Q: What surface does the binder, an antibody Fv, cover on this NOL1/NOP2/sun family protein from Eubacteriales?

Target: MALKKEEYPAVIDFQPEDERAVRYLKGETIAVSSEEEASLDSRFSWILVCTGGFPLGWAKRLKGSLKNKYYPGWRWQ

Starting binder: VH: EVQLVESGGGLVQPGGSLRLSCAASGFTFSSYAMSWVRQAPGKGLEWVSLINKDGSNTYYADSVKGRFTISRDNSKNTLYLQMNSLRAEDTAVYYCARAKERYLFLRIDVWGQGTLVTVSS VL: DIQMTQSPSSLSASVGDRVTITCQASQDIPDNVNWYQQKPGKAPKLLIYDVYRLHTGVPSRFSGSGSGTDFTFTISSLQPEDIATYYCQQSAGNTITFGQGTKVEIK

A: It covers an aromatic face, from strand residues W46 and W58 to loop residues Y71, W74 and W76, bordered by E6, E7 and K60. Binder residues are marked heavy or light and numbered sequentially along each chain; unmarked residues are the target's. All structures and binding changes here are computed predictions, not laboratory measurements.

Q: The first candidate is light A92->F, in CDR-L3, where alanine grazes Y71 and W74. What affinity change is expected?

A: An increase, making this the reference, the best design so far. The ring packs against W46, W58 and Y71, probably filling space that alanine leaves empty.

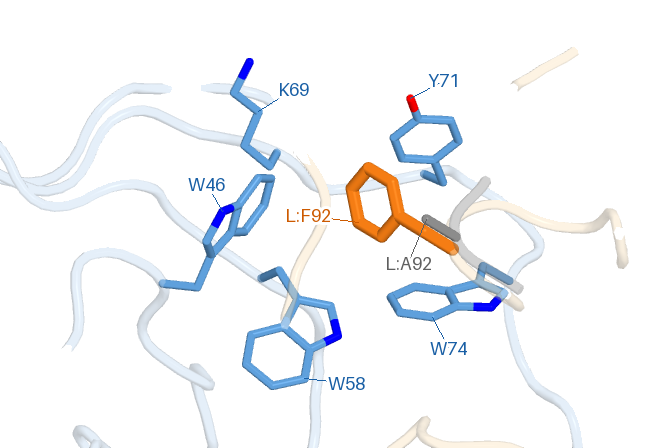
Light A92->F near W46, W58, Y71 and W74, with the old side chain gray, the new one orange and target residues blue. Here and below, any dashes link polar atoms that lie close in one sampled model; some don't hold up in repeat predictions, and the text doesn't count them.

Q: Heavy R107 forms a salt bridge with E6, and light R53 hydrogen-bonds to the K5 backbone. Would heavy R107->L + light R53->Y change predicted binding?

A: Yes, it weakens, and no reliable pose emerges. Losing two positive charges beside an acidic stretch may be responsible.

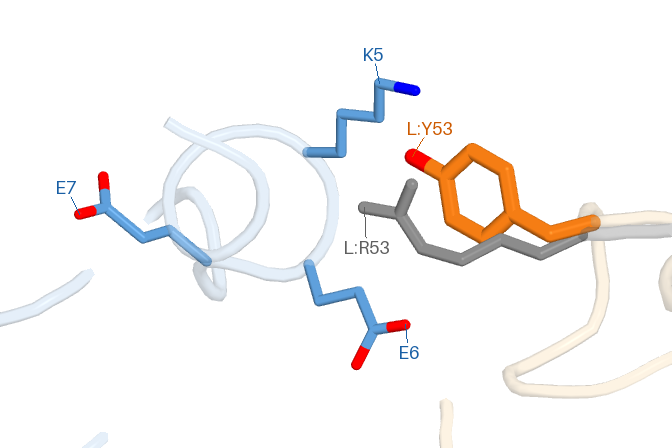
Light R53->Y laid onto the reference pose near K5, E6 and E7.

Q: Heavy K53 brushes Q77, light D31 brushes F44, and light R53 bonds to the K5 backbone. What's the computed verdict on heavy K53->N + light D31->P + light R53->K?

A: Favorable, and all three carry forward. Heavy N53 rests on Q77, light K53 skims E7, and light P31 nestles against Y8, W46 and W58. Proline plausibly suits those rings better than a carboxylate, though the edits are not separated here.

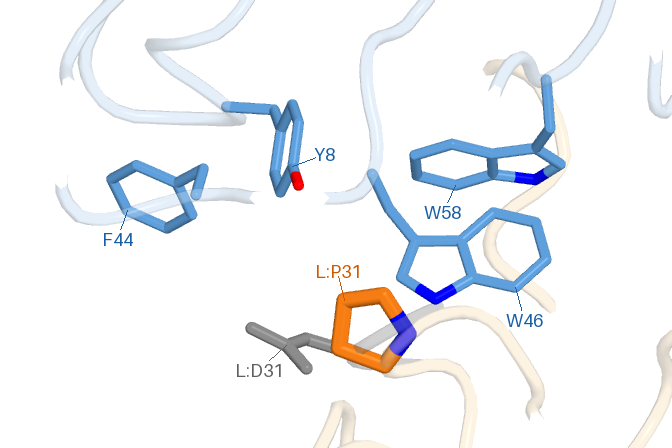
Light D31->P with Y8, F44, W46 and W58.

Q: Heavy R102 pairs with E7 and bonds to the A2 backbone; light D28 pairs with K60 and bonds to W46. What is expected of heavy R102->N + light D28->A?

A: A large drop in affinity, with no dependable pose. Two salt bridges are removed at once, and either could matter.

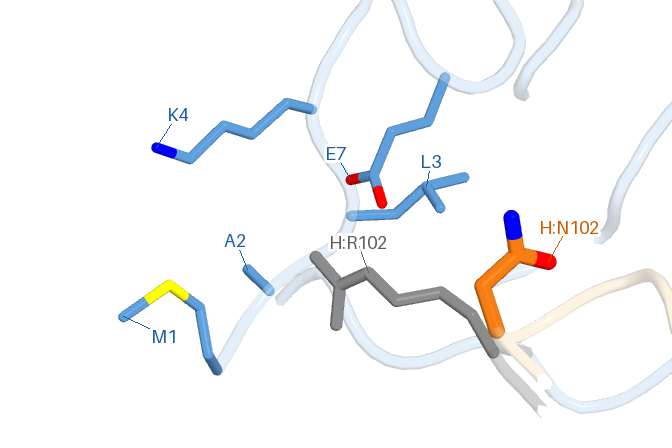
Heavy R102->N laid onto the reference pose near A2 and E7.

Q: Light I29 hydrogen-bonds to W46 through its own backbone. Would light I29->S alter modelled binding?

A: Yes, it weakens. That bond survives, while heavy-chain bonds to M1 and A2 disappear. Isoleucine may support the loop's shape, but the local contacts don't explain the loss.

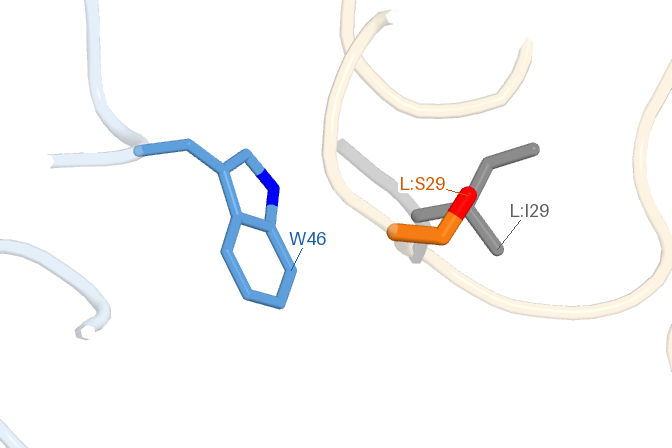
Light I29->S beside W46.

Q: Light F92 lies against W58 and Y71. What's the predicted verdict on light F92->Y?

A: No real change, so phenylalanine stays. Tyrosine keeps both contacts and adds a bond to the K69 backbone, suggesting the ring is what counts.

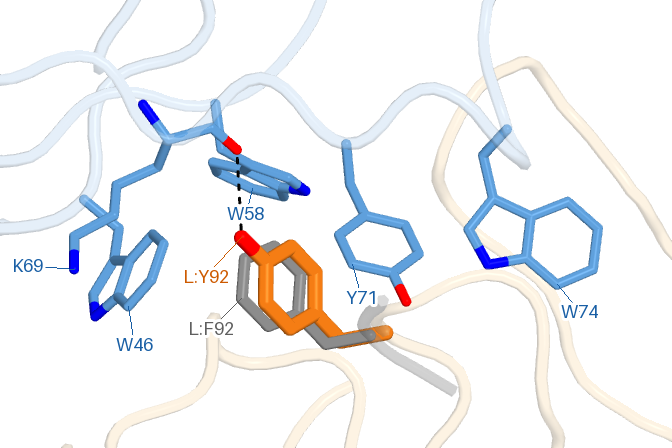
Light F92->Y with W58, K69 and Y71.

Q: Heavy N53 rests on Q77, and light G93 hardly reaches Y71. What affinity change is expected from heavy N53->K + light G93->S?

A: None to speak of, and the reference stands. Serine gains contact with Y71 while lysine loosens from Q77; both differences may be too small to matter.

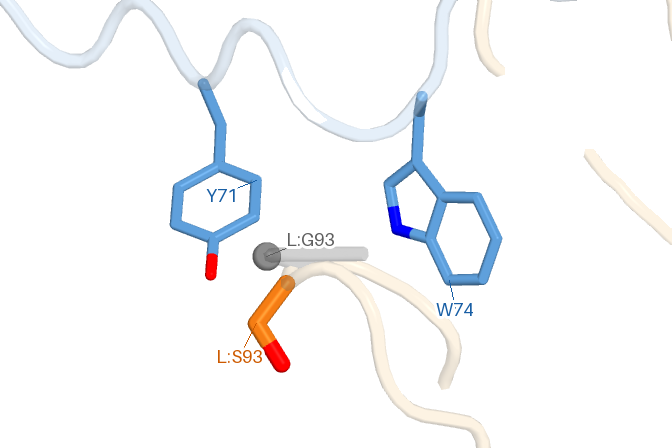
Light G93->S near Y71 and W74.

Q: Light D28 engages W46 and K60, and light N32 grazes W58. Would light D28->I + light N32->L shift predicted binding?

A: Yes, it becomes far weaker, and the pose is uncertain. Both candidates lacking this aspartate fare badly, hinting that its polar bonds matter, though each carries another edit.

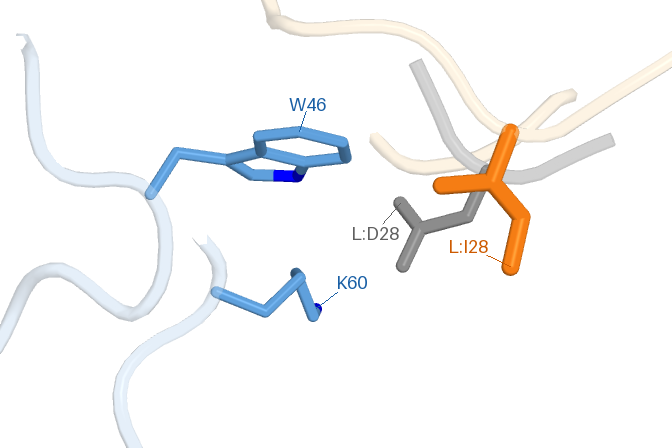
Light D28->I with W46 and K60.

Q: What's the computed verdict on heavy N53->K alone, replacing the asparagine against Q77?

A: Essentially unchanged, so asparagine remains. Lysine only skims Q77. The earlier triple edit therefore probably owes its gain to the light chain.

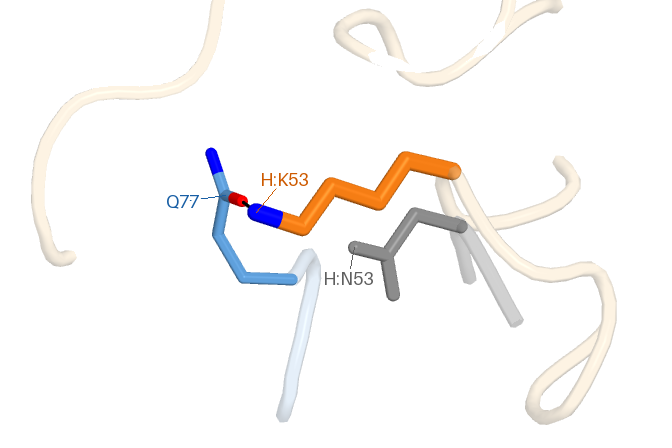
Heavy N53->K beside Q77.

Q: Light N32 has only a faint contact with W58. What affinity change is expected for light N32->F?

A: Hardly any, and it is not kept. The ring reaches Y8 and W58, but heavy-chain bonds to M1 and A2 are lost, perhaps offsetting that.

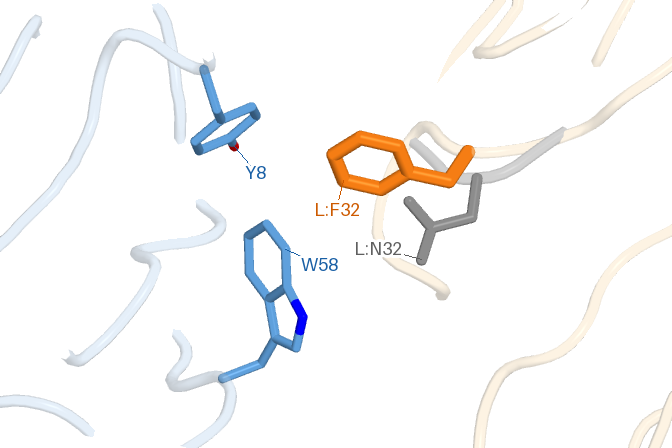
Light N32->F with Y8 and W58.

Q: Heavy A33, in CDR-H1, sits against W76. Would heavy A33->F make a difference to predicted binding?

A: Yes, it strengthens, giving a new reference. Phenylalanine touches both W74 and W76, likely burying more of this tryptophan-rich loop.

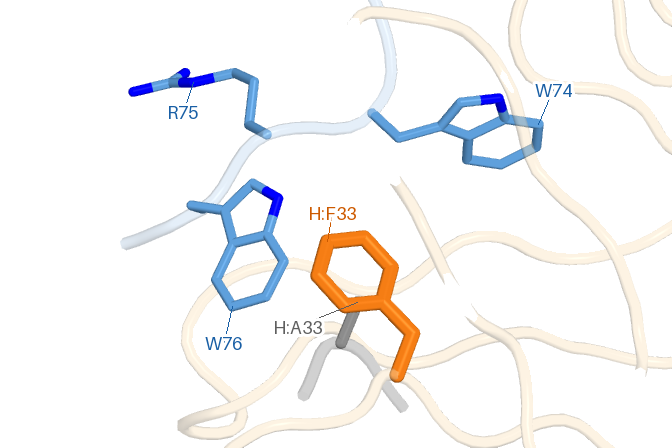
Heavy A33->F with W74 and W76.

Q: Light I96 packs against W74. What's the modelled verdict on light I96->Y?

A: Unfavorable: weaker binding. Tyrosine scarcely meets W74, and heavy Y59 loses its bond to the R75 backbone. The larger ring may fit poorly here.

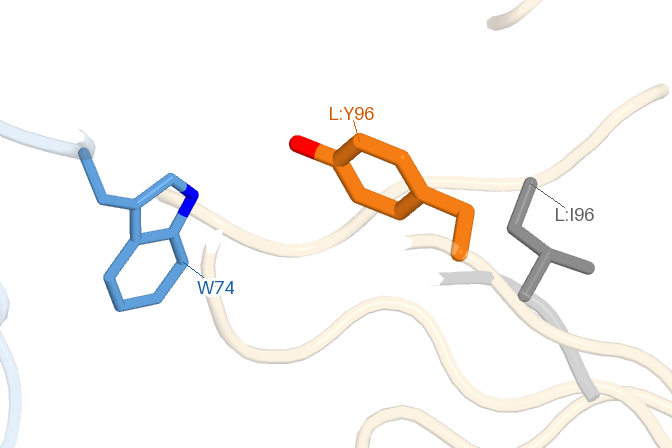
Light I96->Y beside W74.

Q: Heavy Y103 touches M1, L3 and P55, with a bond to the M1 backbone; light F92 touches W46, W58 and Y71. What is expected of heavy Y103->H + light F92->I?

A: Much lower affinity. The binder shifts, histidine turns to E7 and L48, and isoleucine retains only Y71. Shrinking both side chains probably loosens two separate patches.

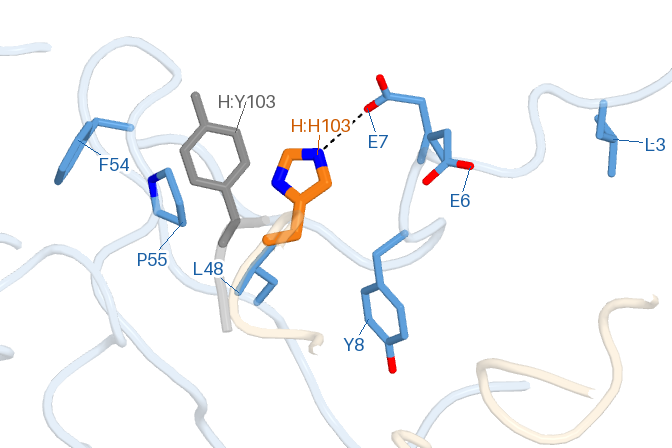
Heavy Y103->H with L3, E7, L48 and P55.

Q: Would light F92->T alone, replacing the ring against W46, W58 and Y71, change computed binding?

A: Yes, it weakens. The pose moves, and threonine meets W74 instead. Taken with alanine, isoleucine and tyrosine, this suggests that spanning the cluster takes an aromatic ring.

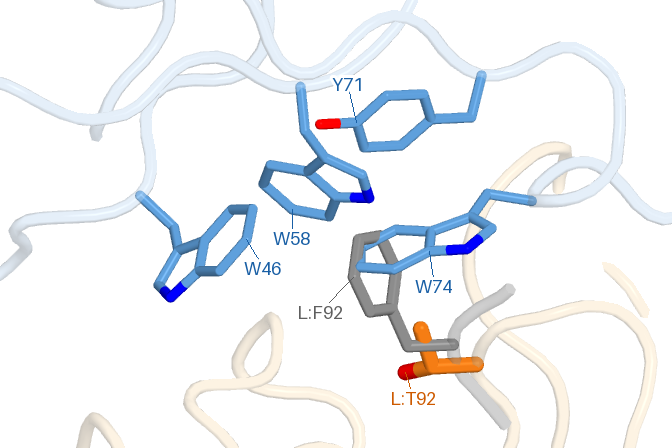
Light F92->T with W46, W58, Y71 and W74.

Q: Heavy F105 contacts Y8 and W58, and light P31 contacts both plus W46. What's the predicted verdict on heavy F105->Y + light P31->D?

A: Strongly unfavorable. Tyrosine keeps only W58, and aspartate just brushes Y8 and F44. Both add polarity to a hydrophobic patch, so either may contribute.

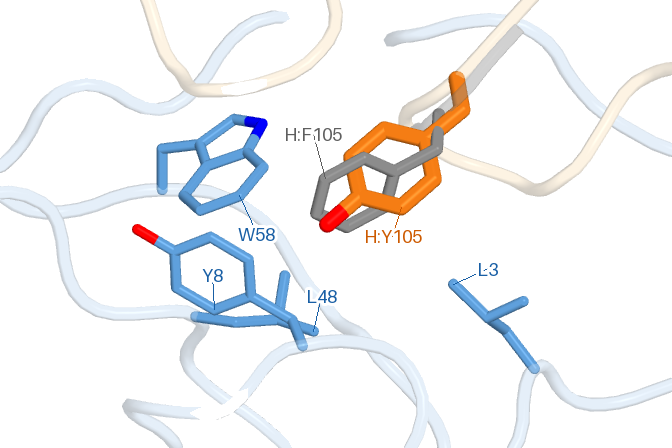
Heavy F105->Y with Y8, L48 and W58.

Q: What affinity change is expected for light P31->R, replacing only the proline against Y8, W46 and W58?

A: A large decrease. Arginine leaves all three for F44. With neither charge faring well here, proline's compact, nonpolar ring and rigid backbone look important.

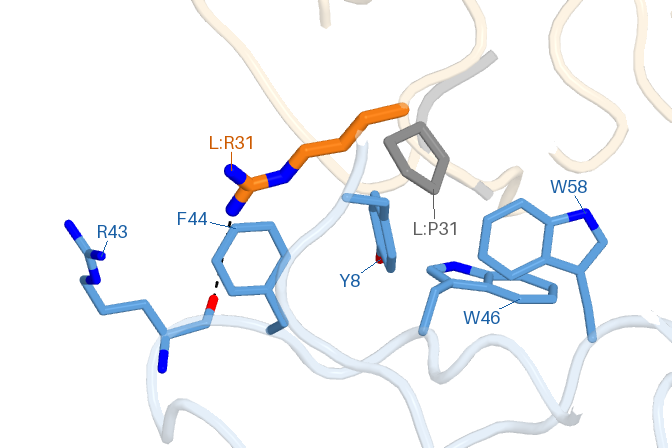
Light P31->R with Y8, F44, W46 and W58.

Q: Heavy L104 lies on G57 and W58, and light G93 grazes Y71. Would heavy L104->Y + light G93->L affect predicted binding?

A: Yes, it strengthens, and both join the reference. Tyrosine adds L48, Y71, P72 and G73, and bonds to the L56 and Y71 backbones; leucine settles on Y71. Heavy F33 and heavy E101 let go of W76. Tyrosine appears to fill a pocket with polar edges, but its share of the gain is not isolated.

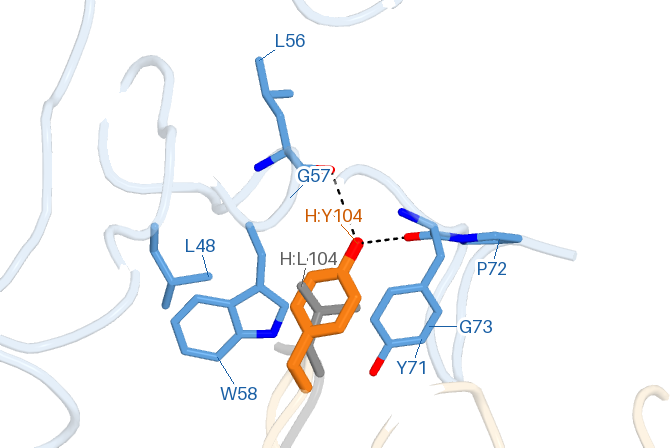
Heavy L104->Y with L48, L56, G57, W58, Y71, P72 and G73.

Q: Light N32 now has no stable contact, and light S91 brushes Y71 and W74. What's the computed verdict on light N32->T + light S91->D?

A: Favorable: stronger binding, and both are kept. Threonine skims W58, aspartate lies against W74, and heavy Y104 gains packing with P55 and L56. These modest changes don't clearly explain the gain.

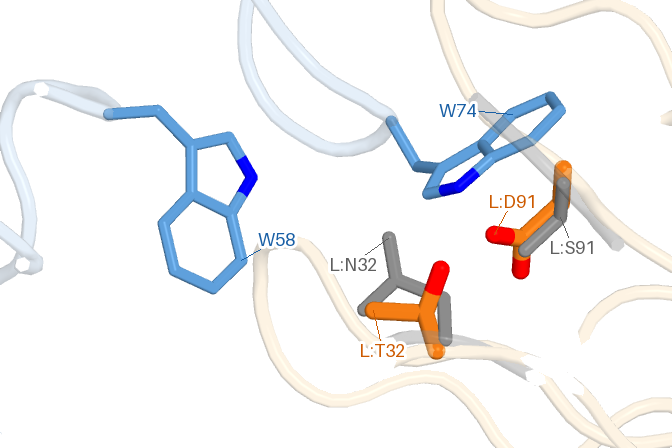
Light N32->T + light S91->D with W58 and W74.

Q: Which design is best overall?

A: That last candidate, with a confidently modelled interface and far stronger predicted binding than the start. It carries heavy A33->F + K53->N + L104->Y and light D31->P + N32->T + R53->K + S91->D + A92->F + G93->L.

Final binder: VH: EVQLVESGGGLVQPGGSLRLSCAASGFTFSSYFMSWVRQAPGKGLEWVSLINNDGSNTYYADSVKGRFTISRDNSKNTLYLQMNSLRAEDTAVYYCARAKERYYFLRIDVWGQGTLVTVSS VL: DIQMTQSPSSLSASVGDRVTITCQASQDIPPTVNWYQQKPGKAPKLLIYDVYKLHTGVPSRFSGSGSGTDFTFTISSLQPEDIATYYCQQDFLNTITFGQGTKVEIK

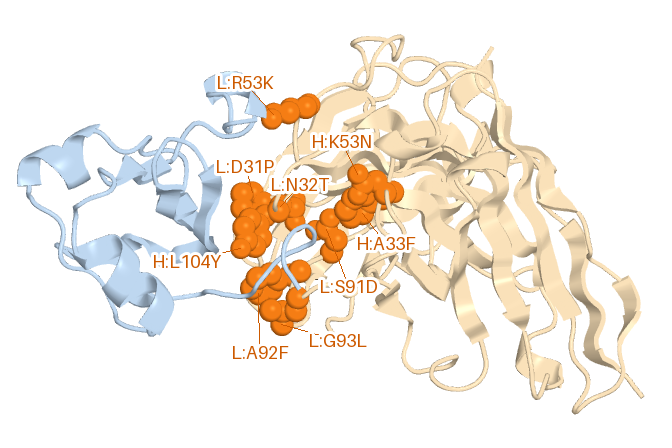
The final complex, with the target pale blue, the binder pale orange and side chains that differ from the start as orange spheres.

Q: What does this target want from a binder?

A: The predictions favor rings against its aromatic face: proline at light 31 for Y8, W46 and W58, phenylalanine or tyrosine at light 92 for W46, W58 and Y71, and phenylalanine at heavy 33 for W74. Isoleucine is preferred at light 29 and light 96.

Less certainly, since the evidence comes from paired edits, they favor aromatics at heavy 103 to 105, including a tyrosine at heavy 104 that bonds to the target's backbone, and complementary charges at the rim: light D28 for K60 and heavy R102 for E7.

They argue against charge at light 31, a small side chain at light 92, serine at light 29, tyrosine at light 96, and stripping the rim of its salt bridges.